Interviewer: What surface does the binder cover?

Designer: A patch of helices, strands and loops on an Actinomycetes N-acetyltransferase, mixing aromatic and acidic side chains. The binder is a nanobody, and residues are numbered sequentially along each chain. Structures are computed, and outcomes reflect predicted interface quality rather than measured affinity.

Interviewer: The target is: MCADPAGADLSVVGEVEALPVEIEPADFVPADFVPADFVVPGPPTFVFGGVTMRLAPLGPAHCESDLAAWTTSIEHIRSTPGFPWHGWPPADGTFTVAENLADMRMHAEHFFTRVGFTWTVLVDGEDASWRVVGCVYVYPDADPEYDAYVRTWVTGEYGALDVQLREAVVDWLAREWPFRAGRYDSSD

The starting nanobody, our first incumbent, is: QVKLEESGGGLVQAGRSLRLSCAASEHTFSRLTLGWFRQAPGKERESVAVIFPSSGSTSYADSVKGRFTISRDNAKKTLYLQMNSLKPEDTAVYYCAASLAVHVGWLSWGQGTQVTVSS

Predicted complex (target, then binder):
Amino acid sequence: MCADPAGADLSVVGEVEALPVEIEPADFVPADFVPADFVVPGPPTFVFGGVTMRLAPLGPAHCESDLAAWTTSIEHIRSTPGFPWHGWPPADGTFTVAENLADMRMHAEHFFTRVGFTWTVLVDGEDASWRVVGCVYVYPDADPEYDAYVRTWVTGEYGALDVQLREAVVDWLAREWPFRAGRYDSSD
Amino acid sequence: QVKLEESGGGLVQAGRSLRLSCAASEHTFSRLTLGWFRQAPGKERESVAVIFPSSGSTSYADSVKGRFTISRDNAKKTLYLQMNSLKPEDTAVYYCAASLAVHVGWLSWGQGTQVTVSS
Repeated sequence: MCADPAGADLSVVGEVEALPVEIEPADFVPADFVPADFVVPGPPTFVFGGVTMRLAPLGPAHCESDLAAWTTSIEHIRSTPGFPWHGWPPADGTFTVAENLADMRMHAEHFFTRVGFTWTVLVDGEDASWRVVGCVYVYPDADPEYDAYVRTWVTGEYGALDVQLREAVVDWLAREWPFRAGRYDSSD
Repeated sequence: QVKLEESGGGLVQAGRSLRLSCAASEHTFSRLTLGWFRQAPGKERESVAVIFPSSGSTSYADSVKGRFTISRDNAKKTLYLQMNSLKPEDTAVYYCAASLAVHVGWLSWGQGTQVTVSS
């Protein structure tokens, strides 16, 4: 369904396939969102009690699990800081598989061209299985006071870890990324 | 920065129609997620309609479904909102906005256009 019809099998644990380099970023995206010599850190893993959350670059291979994750957690995500008024997720969950795949490809293009970085949050199961349980978005902020706008969500199942994930991401960005000031929404 | 400029607002009687336009200066317009938002006095800004770049699929707030239609003309770099069967509850300042993707934040906003629906 969300798999690439051309048969490319993107690694679900690793990086997505490289995309064409001629993608043109929008005029309002800073030409150097991150410095040209900045090396994007390897995917982090966070442990919260008995739960291990592994971040990976979001891509087409995650499409089915990502669609399942957010469509079963619409109310929870819409109550998460940074989401209540942005128009996603749609309240009735009417995104098609094709629409979600288009989003996955777009986020992978952004990651490759360094205009914005989206990380899927995975929990692993037995037999090399995995599933999407959240997402982390690191993108330019419209307010020039901030270098980045950062949002995170988890599924309702992992709602007790919303704050822990967000705090771990804030710390990771402060330690390993070149941002002077990040915007992070907080609970009302 | 992308310049977004709304037009088409005004005073209109309930039951009538109005069409809002949003002109953009962005040459990558066709790749943007675009949306209409509104803010009524004393209320928080809320999404009204969103149109996605790849499929052209749309999403609407429940309160406007069936009455409002979002559309885009990529050649003219213009976003539209056709508002039919207007109600006094639709009175608000309407904003257009642009994003790289719907769930990563809205990067640019217009100045807003007032729509007032009289009973």

How does it fare with S57→Q and L100→P?

Designer: S57, in CDR2, hydrogen-bonds to target E99, while L100, in CDR3, rests against target F28, V29 and Y139. Predicted binding is weaker, and the candidate has no reliable placement. Proline may distort the loop, but either mutation could be responsible.

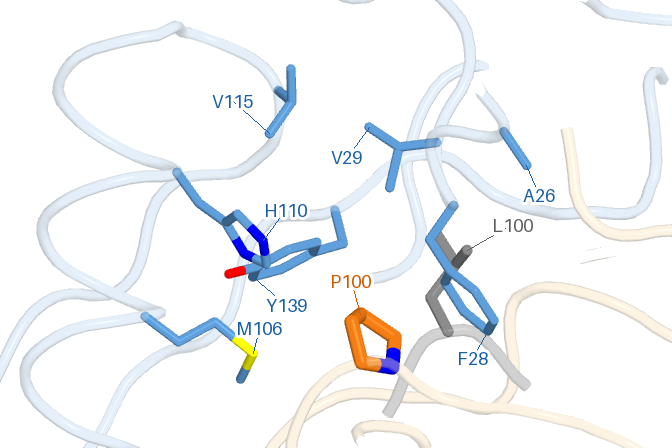
L100→P beside target F28, V29 and Y139, with the old side chain gray, the new one orange and target residues blue. Each close-up shows one of several predicted models, with close polar atoms joined by dashes; the description keeps to bonds found in a majority of the models.

Interviewer: What about S55→H?

Designer: This CDR2 serine lies against target E99. The candidate comes out ahead in the prediction and becomes the incumbent. Histidine reaches target A98 too, and binder V102 meets target G87. The larger polar ring probably covers more of the helix.

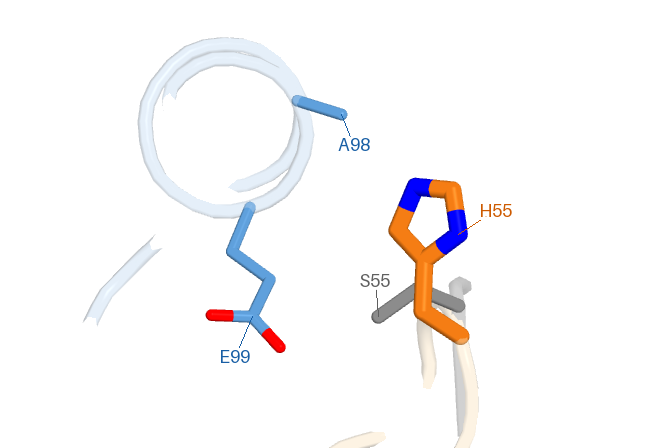
S55→H with target A98 and E99.

Interviewer: And S54→A with V104→P?

Designer: S54, in CDR2, grazes target A102; V104, in CDR3, sits against target Y137 and Y139. Predicted binding is greatly reduced, with no dependable pose. Proline's backbone restriction is a plausible cause, though untested alone.

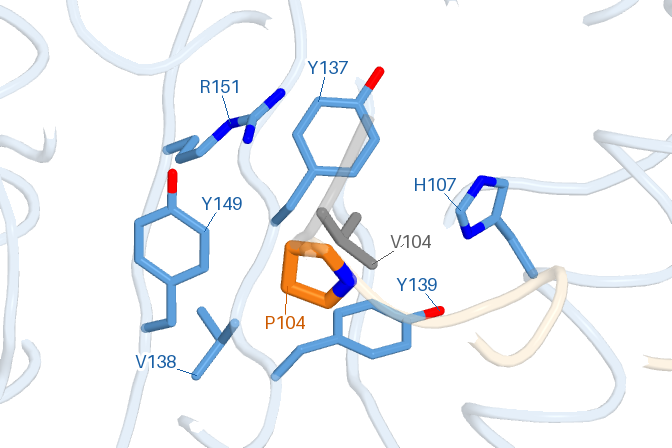
V104→P overlaid on the incumbent's pose, near target Y137 and Y139.

Interviewer: Suppose we pair R31→L with L100→F?

Designer: R31, in CDR1, brushes target I23 and E24, and L100 occupies the hydrophobic patch around target F28. The pair is computed to be strongly unfavorable. No convincing pose emerges to distinguish lost charge from added bulk.

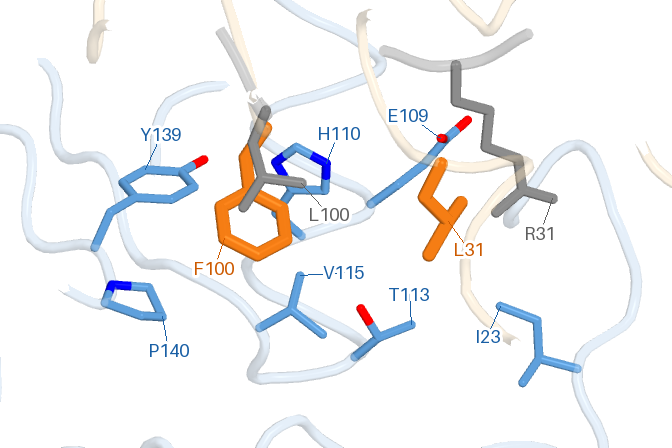
R31→L and L100→F near target I23, E109, H110 and Y139.

Interviewer: What does V104→F do alone?

Designer: It replaces the valine against target Y137 and Y139. Predicted binding is much weaker, and the docking is uncertain. I infer that a ring is too large here.

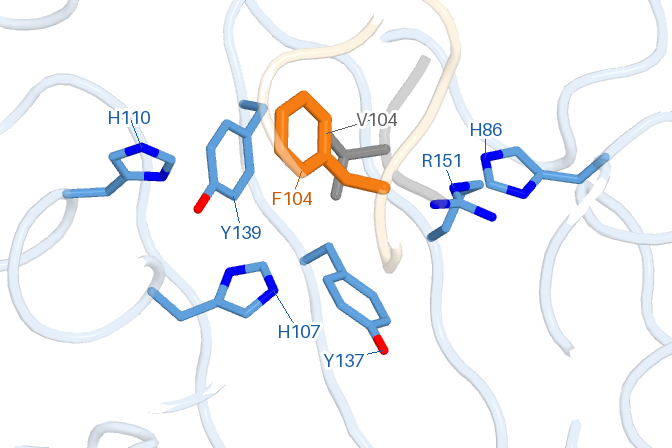
V104→F among target H107, Y137 and Y139.

Interviewer: How about S54→R and L100→I?

Designer: S54 hardly reaches target A102, while L100 contacts target F28, V29 and Y139. This candidate comes out behind in the prediction. Arginine forms a salt bridge with target E109, and isoleucine adds target H110 to the leucine's contacts, but binder L107 leaves target D141 and A142. That loss may outweigh the additions.

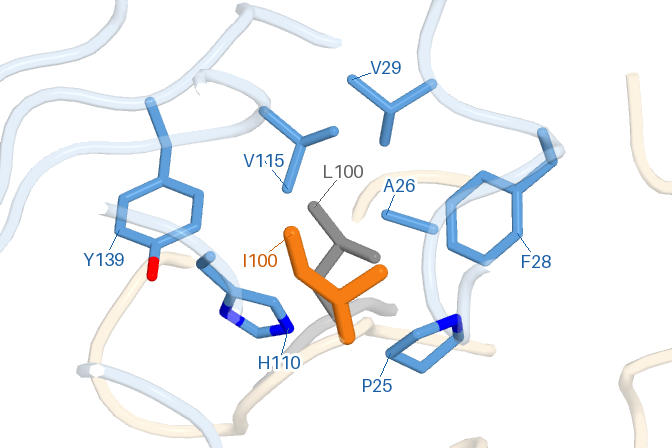
L100→I with target F28, V29, H110 and Y139.

Interviewer: What happens with F52→Y and H103→R?

Designer: F52, in CDR2, leans on target F95. H103, in CDR3, touches target F83, W88 and Y137 and hydrogen-bonds to target H107. Predicted binding is much stronger, and both mutations carry forward.

Tyrosine keeps the contact with target F95. Arginine still lies against target W88, H107 and Y137, now with salt bridges to target D66 and D103 and a hydrogen bond to target N100. The binder's framework also engages target W85. A long, positive side chain plausibly suits this aromatic, acidic pocket, although neither mutation is isolated.

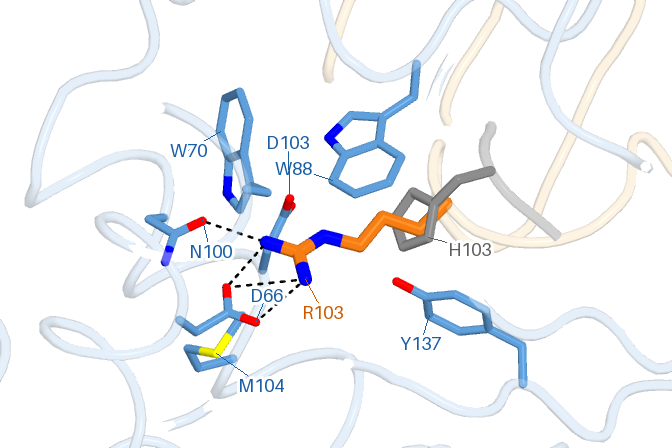
H103→R among target D66, W88, N100, D103 and Y137.

Interviewer: And Y52→W together with S54→V?

Designer: Y52 touches target F95, and S54 skims target A102. Predicted binding is improved, making this the incumbent. Tryptophan spans target W88 and F95 and hydrogen-bonds to target D103, whereas valine makes no consistent contact. That suggests the broad indole, with its NH donor, contributes more, but the two changed together.

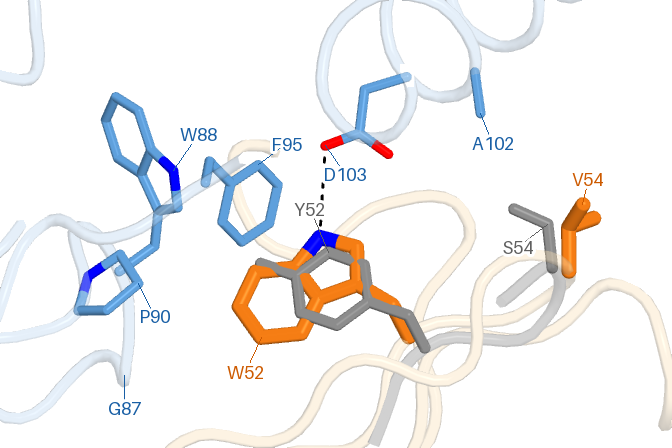
Y52→W and S54→V near target W88, F95, A102 and D103.

Interviewer: What of V104→I?

Designer: It adds one carbon to the valine against target Y137 and Y139. The candidate comes out far behind in the prediction. Both tyrosine contacts persist, but binder L107 loses target F28. Binder R103 leaves target H107 and regains a salt bridge to target D103 that the incumbent lacks. Even slight extra bulk seems to displace CDR3.

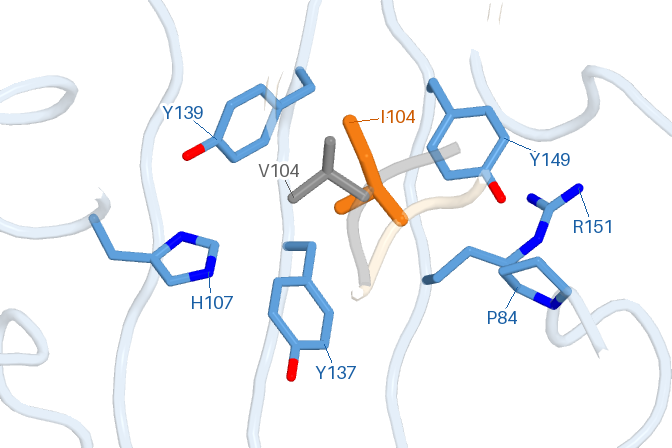
V104→I with target H107, Y137 and Y139.

Interviewer: And if G105→D accompanies V104→I?

Designer: Beside the valine on those tyrosines, G105 only grazes target H86, Y149 and R151. Predicted binding is reduced relative to the incumbent. Aspartate contacts target Y149, but binder R103 again leaves target H107, and binder W106 loses its hydrogen bond to the target H86 backbone. The drop is smaller than with isoleucine alone, so aspartate may partly compensate.

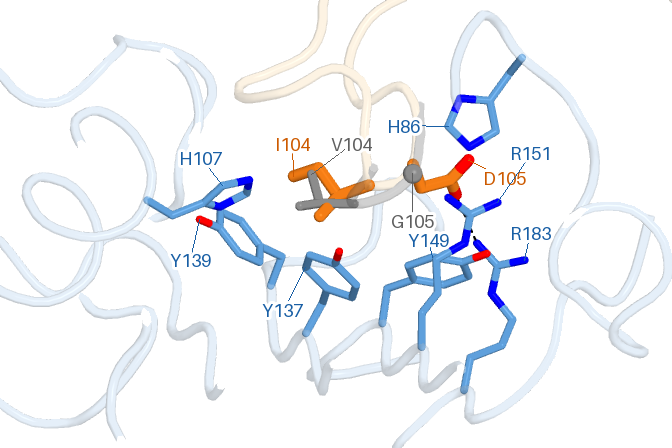
V104→I and G105→D near target H86, Y137, Y139 and Y149.

Interviewer: How do V104→L and L107→F fare?

Designer: V104 contacts target Y137 and Y139, and L107, also in CDR3, contacts target F28. Together the mutations are computed to be highly unfavorable. Those contacts remain and leucine adds target Y149, but the nanobody shifts. Binder V2 and L32 leave target F28, and binder R31 loses its salt bridge with target E109. The combined bulk may force the move.

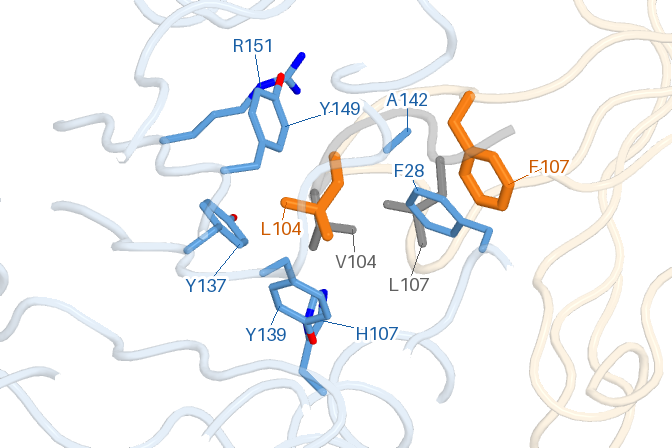
V104→L and L107→F near target F28, Y137, Y139 and Y149.

Interviewer: What about T28→D with S57→R?

Designer: T28, in CDR1, just reaches target A26, and S57 hydrogen-bonds to target E99. Predicted binding is essentially unchanged, so the incumbent stays. Aspartate brushes target E24. Arginine forms a salt bridge with target E99, hydrogen-bonds to target T94 and touches target F95. The contacts don't explain why no gain follows.

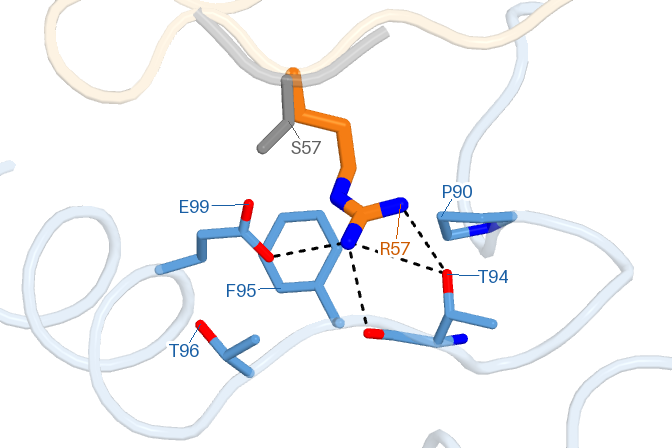
S57→R with target T94, F95 and E99.

Interviewer: And G105→Y?

Designer: The glycine makes glancing contact with target H86, Y149 and R151. Here predicted binding is weaker. Tyrosine lies against target Y139 and Y149 and hydrogen-bonds to the target P140 backbone. However, binder L100 loses target Y139, binder R103 loses target H107, and binder W52 loses its bond to target D103. The ring apparently makes room at their expense.

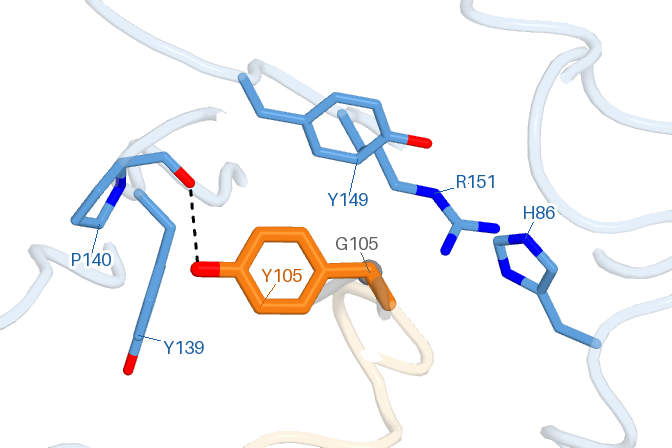
G105→Y near target Y139, P140 and Y149.

Interviewer: What do P53→F and A101→I do?

Designer: P53, in CDR2, rests on target M106; A101, in CDR3, lightly touches target M106, H107 and H110. Predicted binding is sharply reduced. Isoleucine presses against those residues and target D103, while phenylalanine finds no steady partner. Binder R31, W52 and L100 lose target E109, D103 and Y139 respectively. Crowding or a reshaped CDR2 could be responsible.

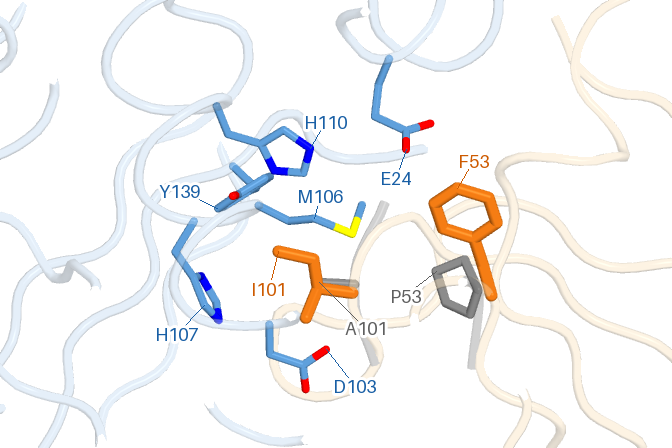
P53→F and A101→I near target D103, M106, H107 and H110.

Interviewer: How does L32→I compare?

Designer: This CDR1 leucine touches target F28. The candidate comes out about level in the prediction and isn't kept. Isoleucine preserves the contact, while binder E46 meets target W85 and the binder V104 backbone hydrogen-bonds to target H86. Either hydrophobic shape seems acceptable.

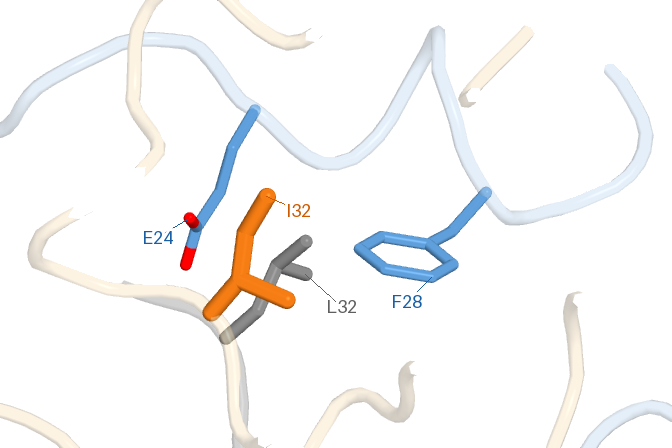
L32→I with target E24 and F28.

Interviewer: And L107→V?

Designer: That leucine also lies against target F28. With valine, predicted binding is far weaker. It merely grazes target A142, while binder L100 loses target V29 and binder R103 loses target H107. Valine is probably too short to reach target F28 and brace the loop.

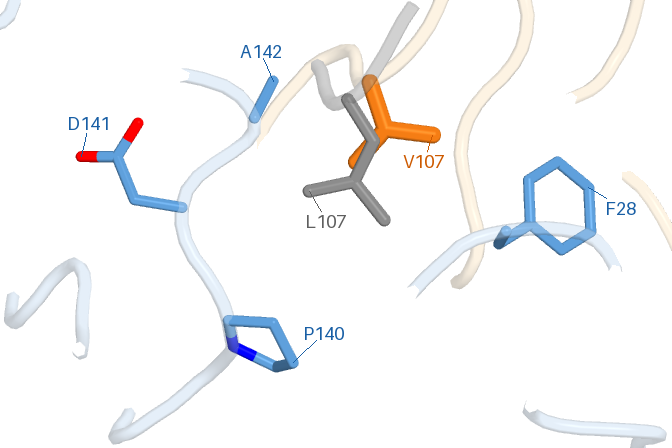
L107→V near target F28, D141 and A142.

Interviewer: Which design is best overall?

Designer: The incumbent carrying F52→W, S54→V, S55→H and H103→R. Its predicted binding is much stronger than the starting nanobody's, and its interface is confidently modelled.

Its sequence is: QVKLEESGGGLVQAGRSLRLSCAASEHTFSRLTLGWFRQAPGKERESVAVIWPVHGSTSYADSVKGRFTISRDNAKKTLYLQMNSLKPEDTAVYYCAASLAVRVGWLSWGQGTQVTVSS

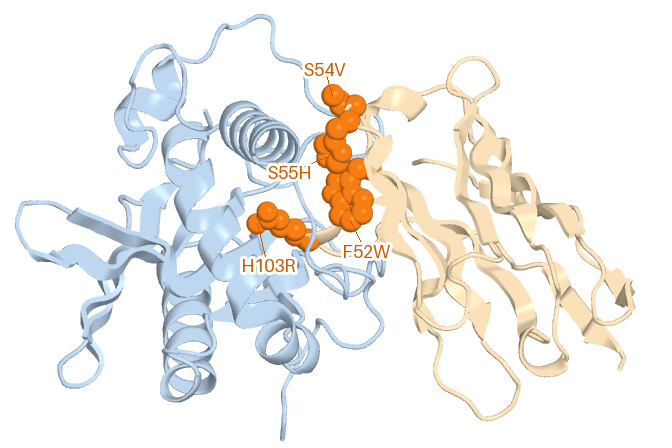
The final complex, with the target pale blue, the binder pale orange and side chains that differ from the start as orange spheres.

Interviewer: What does this target want from a binder?

Designer: The predictions favor arginine at binder position 103, reaching past target W88 to D66; tryptophan at 52, spanning target W88 and F95; and histidine at 55, beside target E99. Only the histidine is tested alone. They also favor keeping the hydrophobic cluster around target F28, including binder L100 and L107, although position 32 accepts leucine or isoleucine. Binder V104 appears closely fitted to target Y137 and Y139, since every candidate replacing it comes out behind in the prediction.

The predictions argue against enlarging binder position 104, shortening 107 or putting tyrosine at 105. Less certainly, they disfavor proline at 100 or 104 and added bulk at 53 and 101. Extra contacts tend not to pay when they displace those already holding the loops in place.